The target is a YCII-related domain-containing protein from Spirosoma.

Target sequence: MKYVIHAYDHPASLDRRMAVRPAHLDYVRQLKANGQFILGGALLDPDGQMIGSMLMLELESDEQLRQYLLTDPYIVERVWDRIDVKPFRQADV

Starting nanobody, numbered sequentially along the chain: QVQLVESGGGLVQAGGSLRLSCAASGRTDNIEHMGWFRQAPGKEREFVAVVRFSSEKTDYAHSVKGRFTISRDNAKNTVYLQMNSLKPEDTAVYYCAVALEIYRYTLKFYWGQGTQVTVSS

Co-folded model of the target and the binder:
């Protein structure tokens, strides 16, 4: 199952985001090595400042999704305030 | 808004036991999961244990499986962490966390202030 994640940073958390980012990217590389990362990146405000993240993951179960929510350094280190997670079906185009 | 209060930390010798508790108060209508994380000095915060409120299913970090047990008081929004066979490596500040489903598919995270656990060799 594919999942689309929109995550929103805590207000005034850019310094924390930059400090945690190496751990987050390392974790994302682990997901990629396991075939669990499709794409992702920073969400930007109109001035180009990072204010959140978007990720698309390929996970086998709800349990793997729950494990992700417990593990991502941006969650654990309080970069993200809230997360919207939806199952996703890619259009066949 | 949700408030989390941890208690039960302290100093214990290796091989000993401690029981942590975390009480959630405020707007707690739709807790998705609640659990424990820890942070040792100079290290990143890491997952320890969680219970999912809808199914009561539990999960544990590999390093604590078989030694730690998370449980929940169904009459209260309270979770407990029973920590047995403690090791010096378990020394950390332990944080309670809750994921609140504020509407369908959207989770908001709240964290406690932490409680110190120190395991002496």

All structures here were modeled rather than measured, so every effect on binding is a prediction.

The first round tested Tyr105Lys/Leu107Val in the binder's CDR3, and predicted affinity fell far below that of the starting design, which remained the reference. Tyr105 had lain against target Val85, Lys86 and Pro87, while the backbones of residues 105 and 107 hydrogen-bonded to target Val85 and Ile83, like neighboring strands in a sheet. The variant could not be placed reliably, so its contacts were unknown.

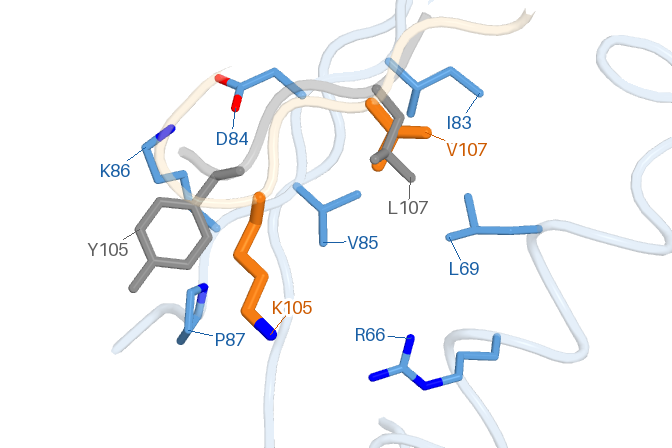
Tyr105Lys/Leu107Val near target Ile83, Val85, Lys86 and Pro87, with old side chains gray, new ones orange and target residues blue. Each close-up shows one of several predicted models, with close polar atoms joined by dashes; the text goes by what most predictions agree on, which may be fewer bonds.

In the Ser55Asp variant, the binder's modeled hold on the target was weaker, and the mutation was dropped. Neither serine nor aspartate at this CDR2 position touched the target consistently, so the contacts did not explain the loss.

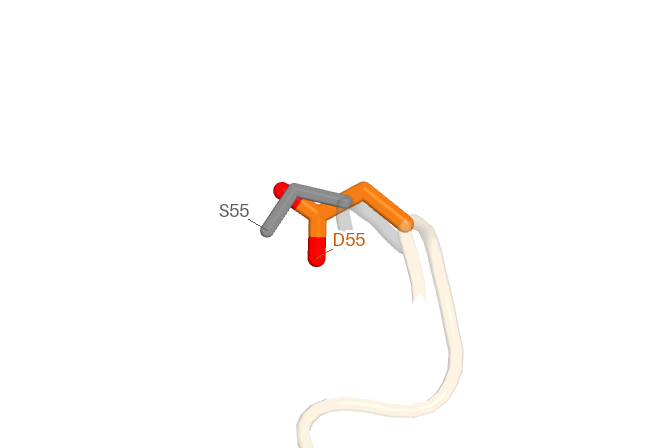
Ser55Asp, with no target residue close enough to be drawn.

The Arg52Asn/Leu107Trp form was predicted to perform far worse than the reference. In CDR2, Arg52 had formed salt bridges with target Asp62 and Glu63, while resting against the like-charged Arg66. Asparagine gave up that charge, and tryptophan added bulk where CDR3 paired with the target's strand. Either might explain why no dependable pose emerged.

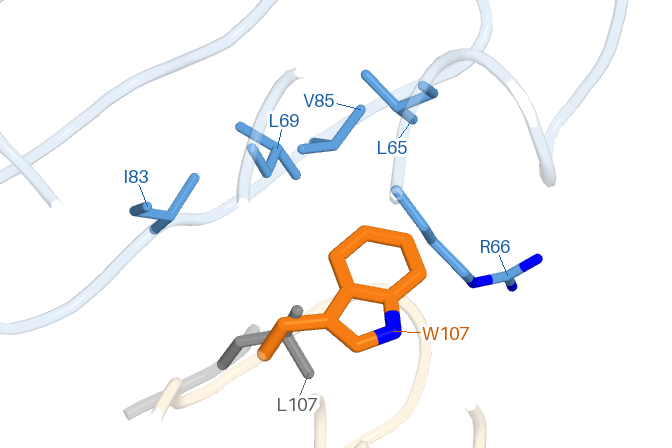
Leu107Trp near target Leu69, Ile83 and Val85.

What Tyr105Phe/Leu107Lys did to predicted binding was weaken it greatly. Phenylalanine retained the ring that had met target Val85, Lys86 and Pro87, but lysine brought a charge near the hydrophobic Ile83. That mismatch was a plausible cause, although the paired mutations and an uncertain pose left it unproven.

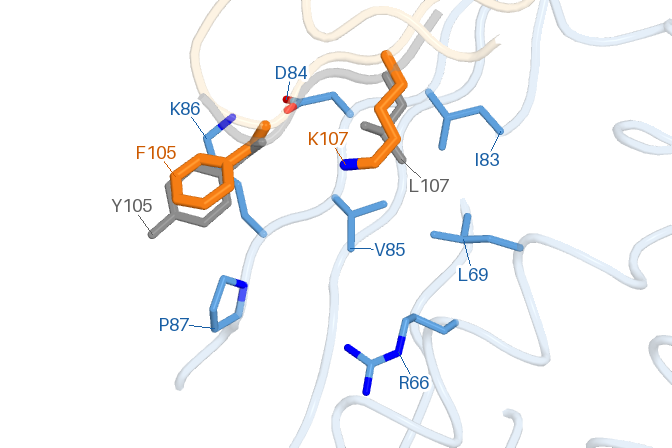
Tyr105Phe/Leu107Lys near target Leu69, Ile83, Val85 and Lys86.

Ala99Phe in CDR3 likely made a better binder, and it became the reference. Alanine had made no lasting contact, whereas the phenylalanine ring reached target Leu69 and Ile75 on a helical surface. Binder His33 also settled against target Arg66, and binder Phe109 against Trp80 and Asp81. The ring probably helped by covering hydrophobic surface that a methyl group could not reach.

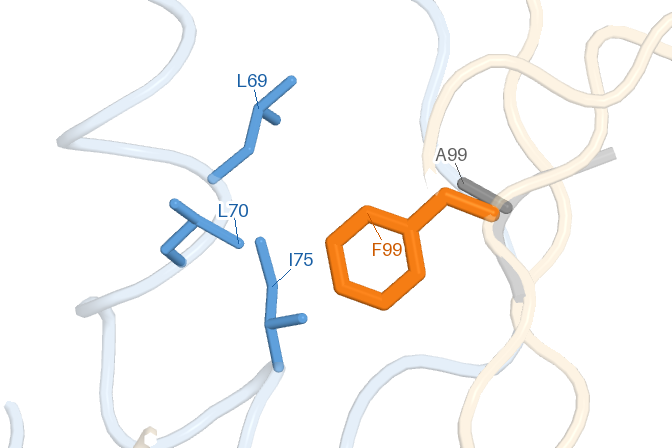
Ala99Phe near target Leu69, Leu70 and Ile75.

In the modeling, Tyr105Thr/Leu107Phe appeared to compromise binding severely. Both positions kept their backbone bonds. Thr105 traded the tyrosine's packing for hydrogen bonds to target Val85 and Lys86, and residue 107 now leaned on Val85 instead of Leu69. Elsewhere, binder Phe99 left target Ile75, Phe109 left Trp80, and Arg52 lost its bridge to Asp62. The new contacts apparently could not repay these losses.

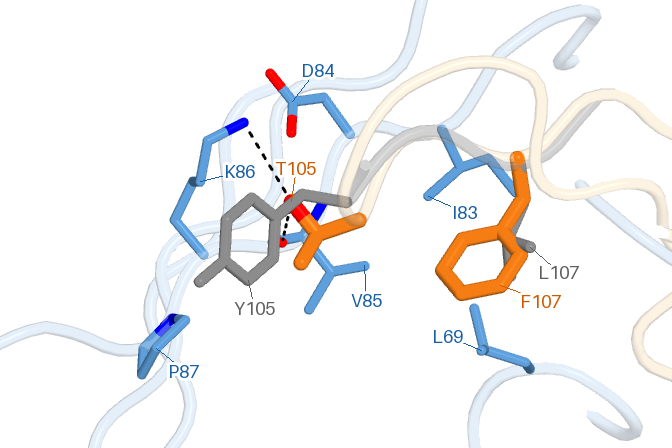
Tyr105Thr/Leu107Phe near target Leu69, Ile83, Val85 and Lys86.

With Tyr105Asn/Phe109Trp, computed affinity dropped steeply from the reference, and the model found no convincing arrangement. Phe109 in CDR3 had nestled among target Ile75 and the stretch from Trp80 to Ile83, with its backbone bonded to Asp81. A larger ring may have overfilled that site, though the change at 105 could also have contributed.

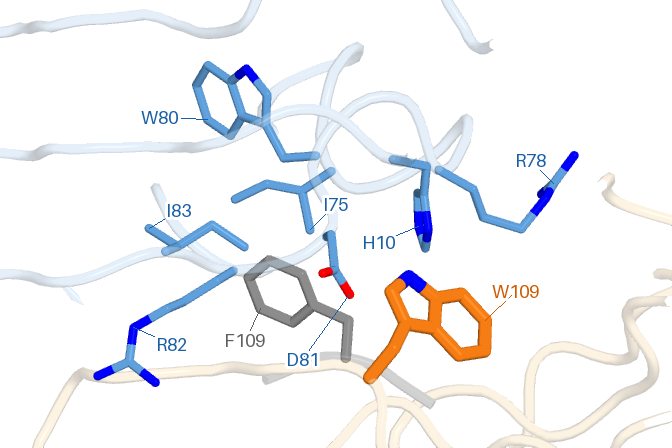
Phe109Trp near target Ile75, Trp80, Arg82 and Ile83.

In the Val50Phe/Leu107Met variant, the predicted hold was much weaker. Val50 in CDR2 had touched target Leu70, and Leu107 had touched Leu69. Both replacements were hydrophobic, suggesting that shape mattered as well as greasiness, but without a trustworthy pose neither could be singled out.

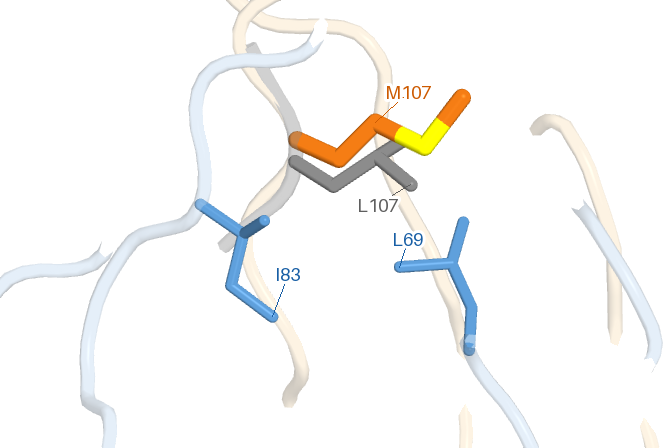
Leu107Met near target Leu69 and Ile83.

The Ser55Asp form, now built on the Phe99 reference, performed far worse in the predictions. Residue 55 again made no stable contact. Binder Arg52 lost its salt bridge to target Asp62, Tyr105 lost Pro87, and Phe99 exchanged Ile75 for Leu70. The added negative charge may have acted indirectly, perhaps by disturbing nearby Arg52.

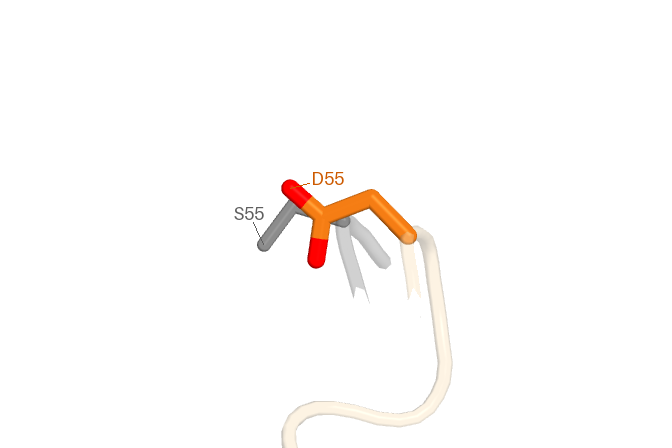
Ser55Asp, with no target residue within drawing range.

The expected effect of Phe99Ile/Lys108Arg was to weaken binding sharply, and the pose became uncertain. Isoleucine removed the ring that had covered target Leu69 and Ile75. In CDR3, Lys108 had formed a salt bridge with target Asp81 and lain along Arg82; arginine preserved the charge but changed its shape. Their separate effects could not be resolved.

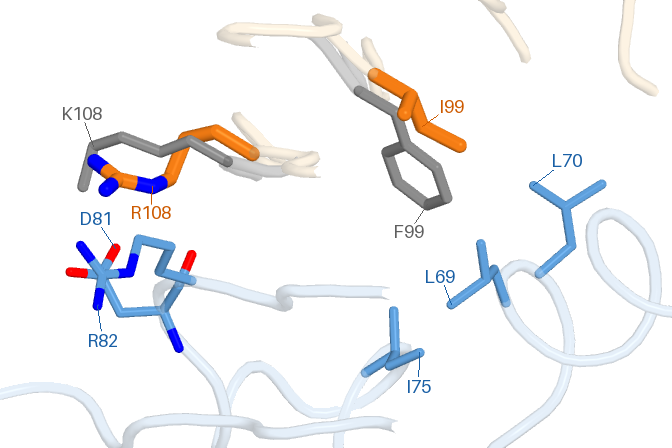
Phe99Ile/Lys108Arg near target Leu69, Ile75, Asp81 and Arg82.

Tyr105Arg/Phe109Tyr likely made a far poorer binder than the reference. Arg105 touched target Lys86 but lost the backbone bond to Val85. Tyr109 hydrogen-bonded to the backbone of target Leu69 and still touched Ile75, yet gave up its contacts from Trp80 to Ile83, including the backbone bond to Asp81. Binder Phe99 and Leu107 also lost packing. Together, the mutations seemed to loosen both ends of the strand pairing.

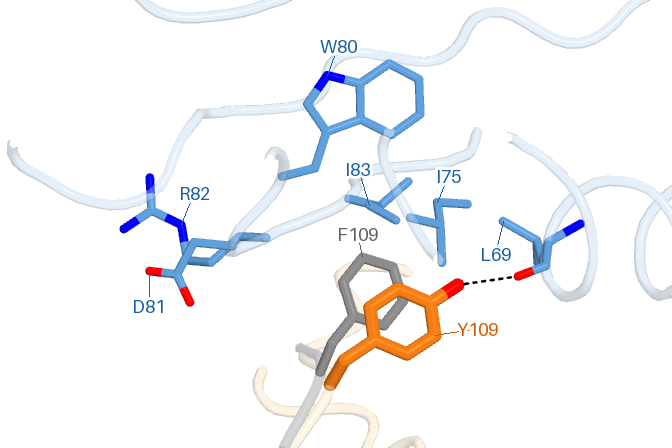
Phe109Tyr near target Leu69, Ile75, Trp80 and Ile83.

By the calculations, Arg52Gly/Thr106Arg appeared to damage binding badly. Glycine removed the side chain that had met target Asp62 and Arg66, while arginine replaced a CDR3 threonine that had hydrogen-bonded to target Asp84. A positive charge near an aspartate might look attractive, but this combination yielded no credible complex in which to examine it.

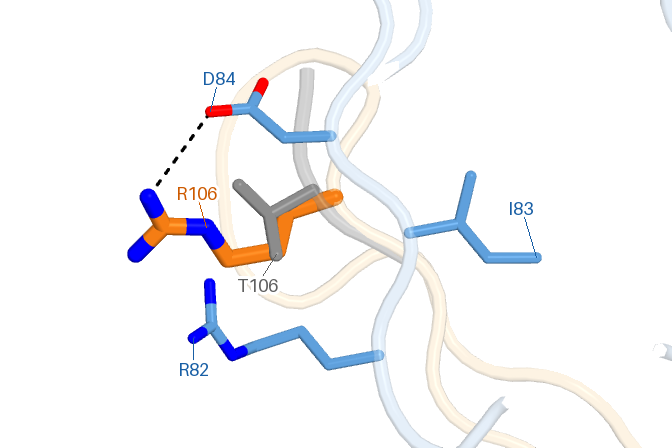
Thr106Arg near target Arg82, Ile83 and Asp84.

For Phe99Leu/Tyr103Ile, predicted affinity was greatly diminished, and the binder's placement was unresolved. Tyr103 in CDR3 had no regular target partner, whereas Phe99 had covered target Leu69 and Ile75. As with isoleucine earlier, an aliphatic residue at 99 may have been a poor substitute for the ring, although both tests included another mutation.

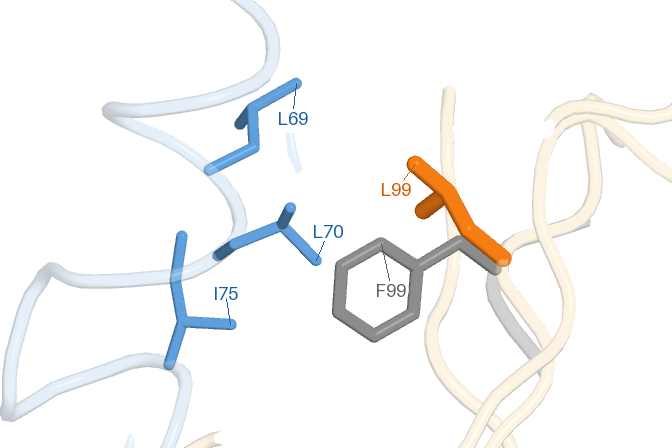
Phe99Leu near target Leu69, Leu70 and Ile75.

In the Lys108Thr variant, the computed hold was far weaker, with no reliable pose. This single mutation showed that the lysine mattered in this reference. Threonine is short and uncharged, so it probably could neither bridge to target Asp81 nor lie along Arg82 in the same way.

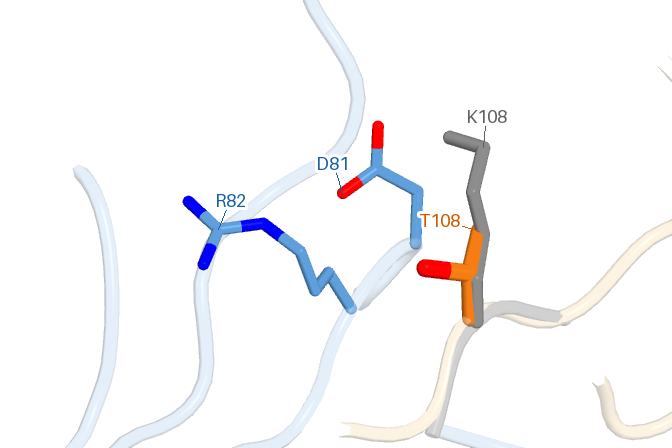
Lys108Thr near target Asp81 and Arg82.

Against the target, the Arg52Tyr/Ser55Asp form was predicted to perform better, and it became the reference. Tyr52 gave up the salt bridge to target Asp62 but still packed on Arg66, now without charge repulsion. Asp55 formed a salt bridge with that same arginine, while binder His33 lost contact with it. Since Asp55 had twice been unfavorable alongside Arg52, its value seemed to depend on replacing that neighbor. Tyr52 was never tested alone.

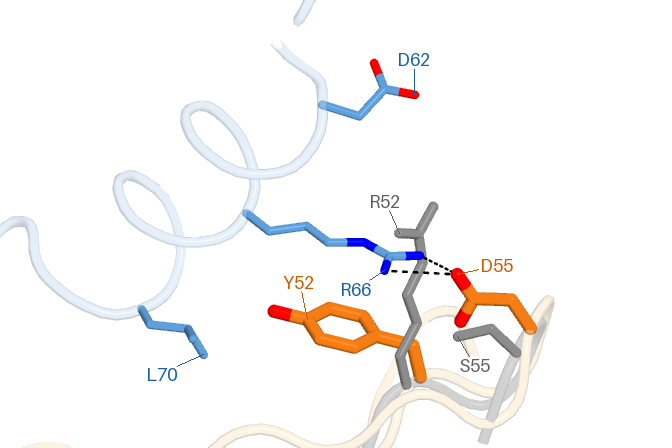
Arg52Tyr/Ser55Asp near target Asp62, Arg66 and Leu70.

What Leu100Arg/Tyr105Gly did to modeled binding was strengthen it, and both CDR3 mutations were carried forward. Residue 100 had no persistent target contact before or after. Gly105 lost the packing on target Lys86 but preserved the backbone bond to Val85. Binder Arg104 gained a backbone hydrogen bond to Lys86, while Phe99 lost Leu69. Glycine's flexibility may have let the loop follow the strand further, though Arg100 could also have helped. The tyrosine ring was evidently dispensable here.

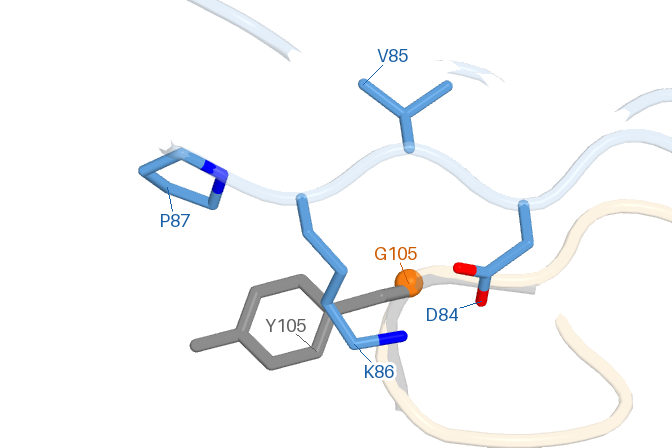
Tyr105Gly near target Val85, Lys86 and Pro87.

Arg104Glu/Thr106Trp likely made a poorer binder than the reference. Glu104 kept the backbone bond to target Lys86. Trp106 spread across target His6, Tyr8, Arg82, Ile83 and Asp84, but lacked the threonine's hydrogen bond to Asp84. Binder Gly105 also lost its backbone bond to Val85, and Lys108 its packing on Arg82. Broader contact apparently did not compensate for disrupted strand pairing.

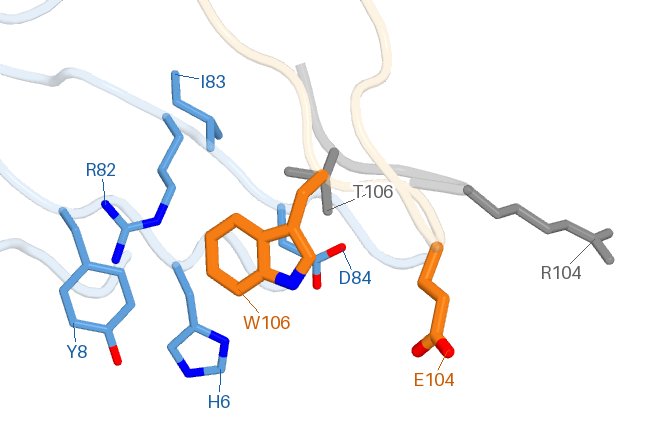
Arg104Glu/Thr106Trp near target His6, Tyr8, Arg82 and Asp84.

In the predictions, Asp59Thr/Leu107Ile appeared roughly neutral, so the reference stayed. In CDR2, Thr59 lost the aspartate's hydrogen bond to target Gln67 and only grazed Leu70, while Ile107 kept the backbone bond to Ile83. Binder His33, Ser54 and Phe99 gained contacts with target Leu70, Arg66 and Leu69, respectively. These gains may have offset the lost bond.

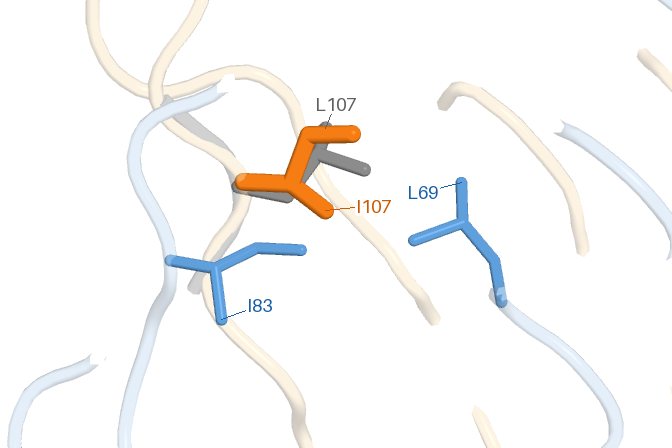
Leu107Ile near target Leu69 and Ile83.

The best design overall carried Arg52Tyr/Ser55Asp/Ala99Phe/Leu100Arg/Tyr105Gly. It was predicted to bind far better than the starting nanobody, with a confidently modeled interface.

Final sequence: QVQLVESGGGLVQAGGSLRLSCAASGRTDNIEHMGWFRQAPGKEREFVAVVYFSDEKTDYAHSVKGRFTISRDNAKNTVYLQMNSLKPEDTAVYYCAVFREIYRGTLKFYWGQGTQVTVSS

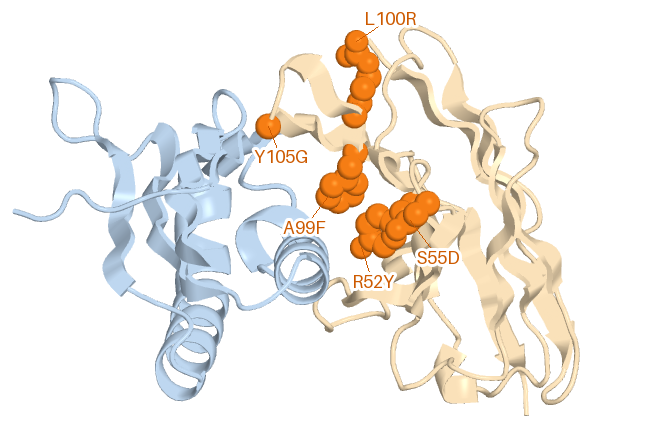
The whole final complex, with the target pale blue, the binder pale orange and side chains that differ from the start shown as orange spheres.

The predictions favored a CDR3 that ran along the target's strand, with the backbones of binder residues 104, 105, 107 and 109 bonded to target Lys86, Val85, Ile83 and Asp81. The side chains that suited this arrangement were glycine at 105, a small polar threonine at 106 for Asp84, leucine or perhaps isoleucine at 107, a long lysine at 108 beside Arg82, and phenylalanine at 109.

On the target's helical surface, the models favored hydrophobic cover. Binder Phe99 and Phe109 met Ile75, Phe37, Phe47 and Val50 met Leu70, and Phe37, Arg45 and Trp111 met Val76. Target Arg66 was best served by tyrosine at binder position 52 together with aspartate at 55.

The clearest changes to avoid, by these predictions, were threonine at 108 and aspartate at 55 while Arg52 remained. Replacing Phe99 or Phe109, or putting bulky or charged residues at 106 or 107, also fared badly, though only in paired mutations. Added contacts tended not to pay when they came at the expense of the backbone pairing or the packing on target Ile75.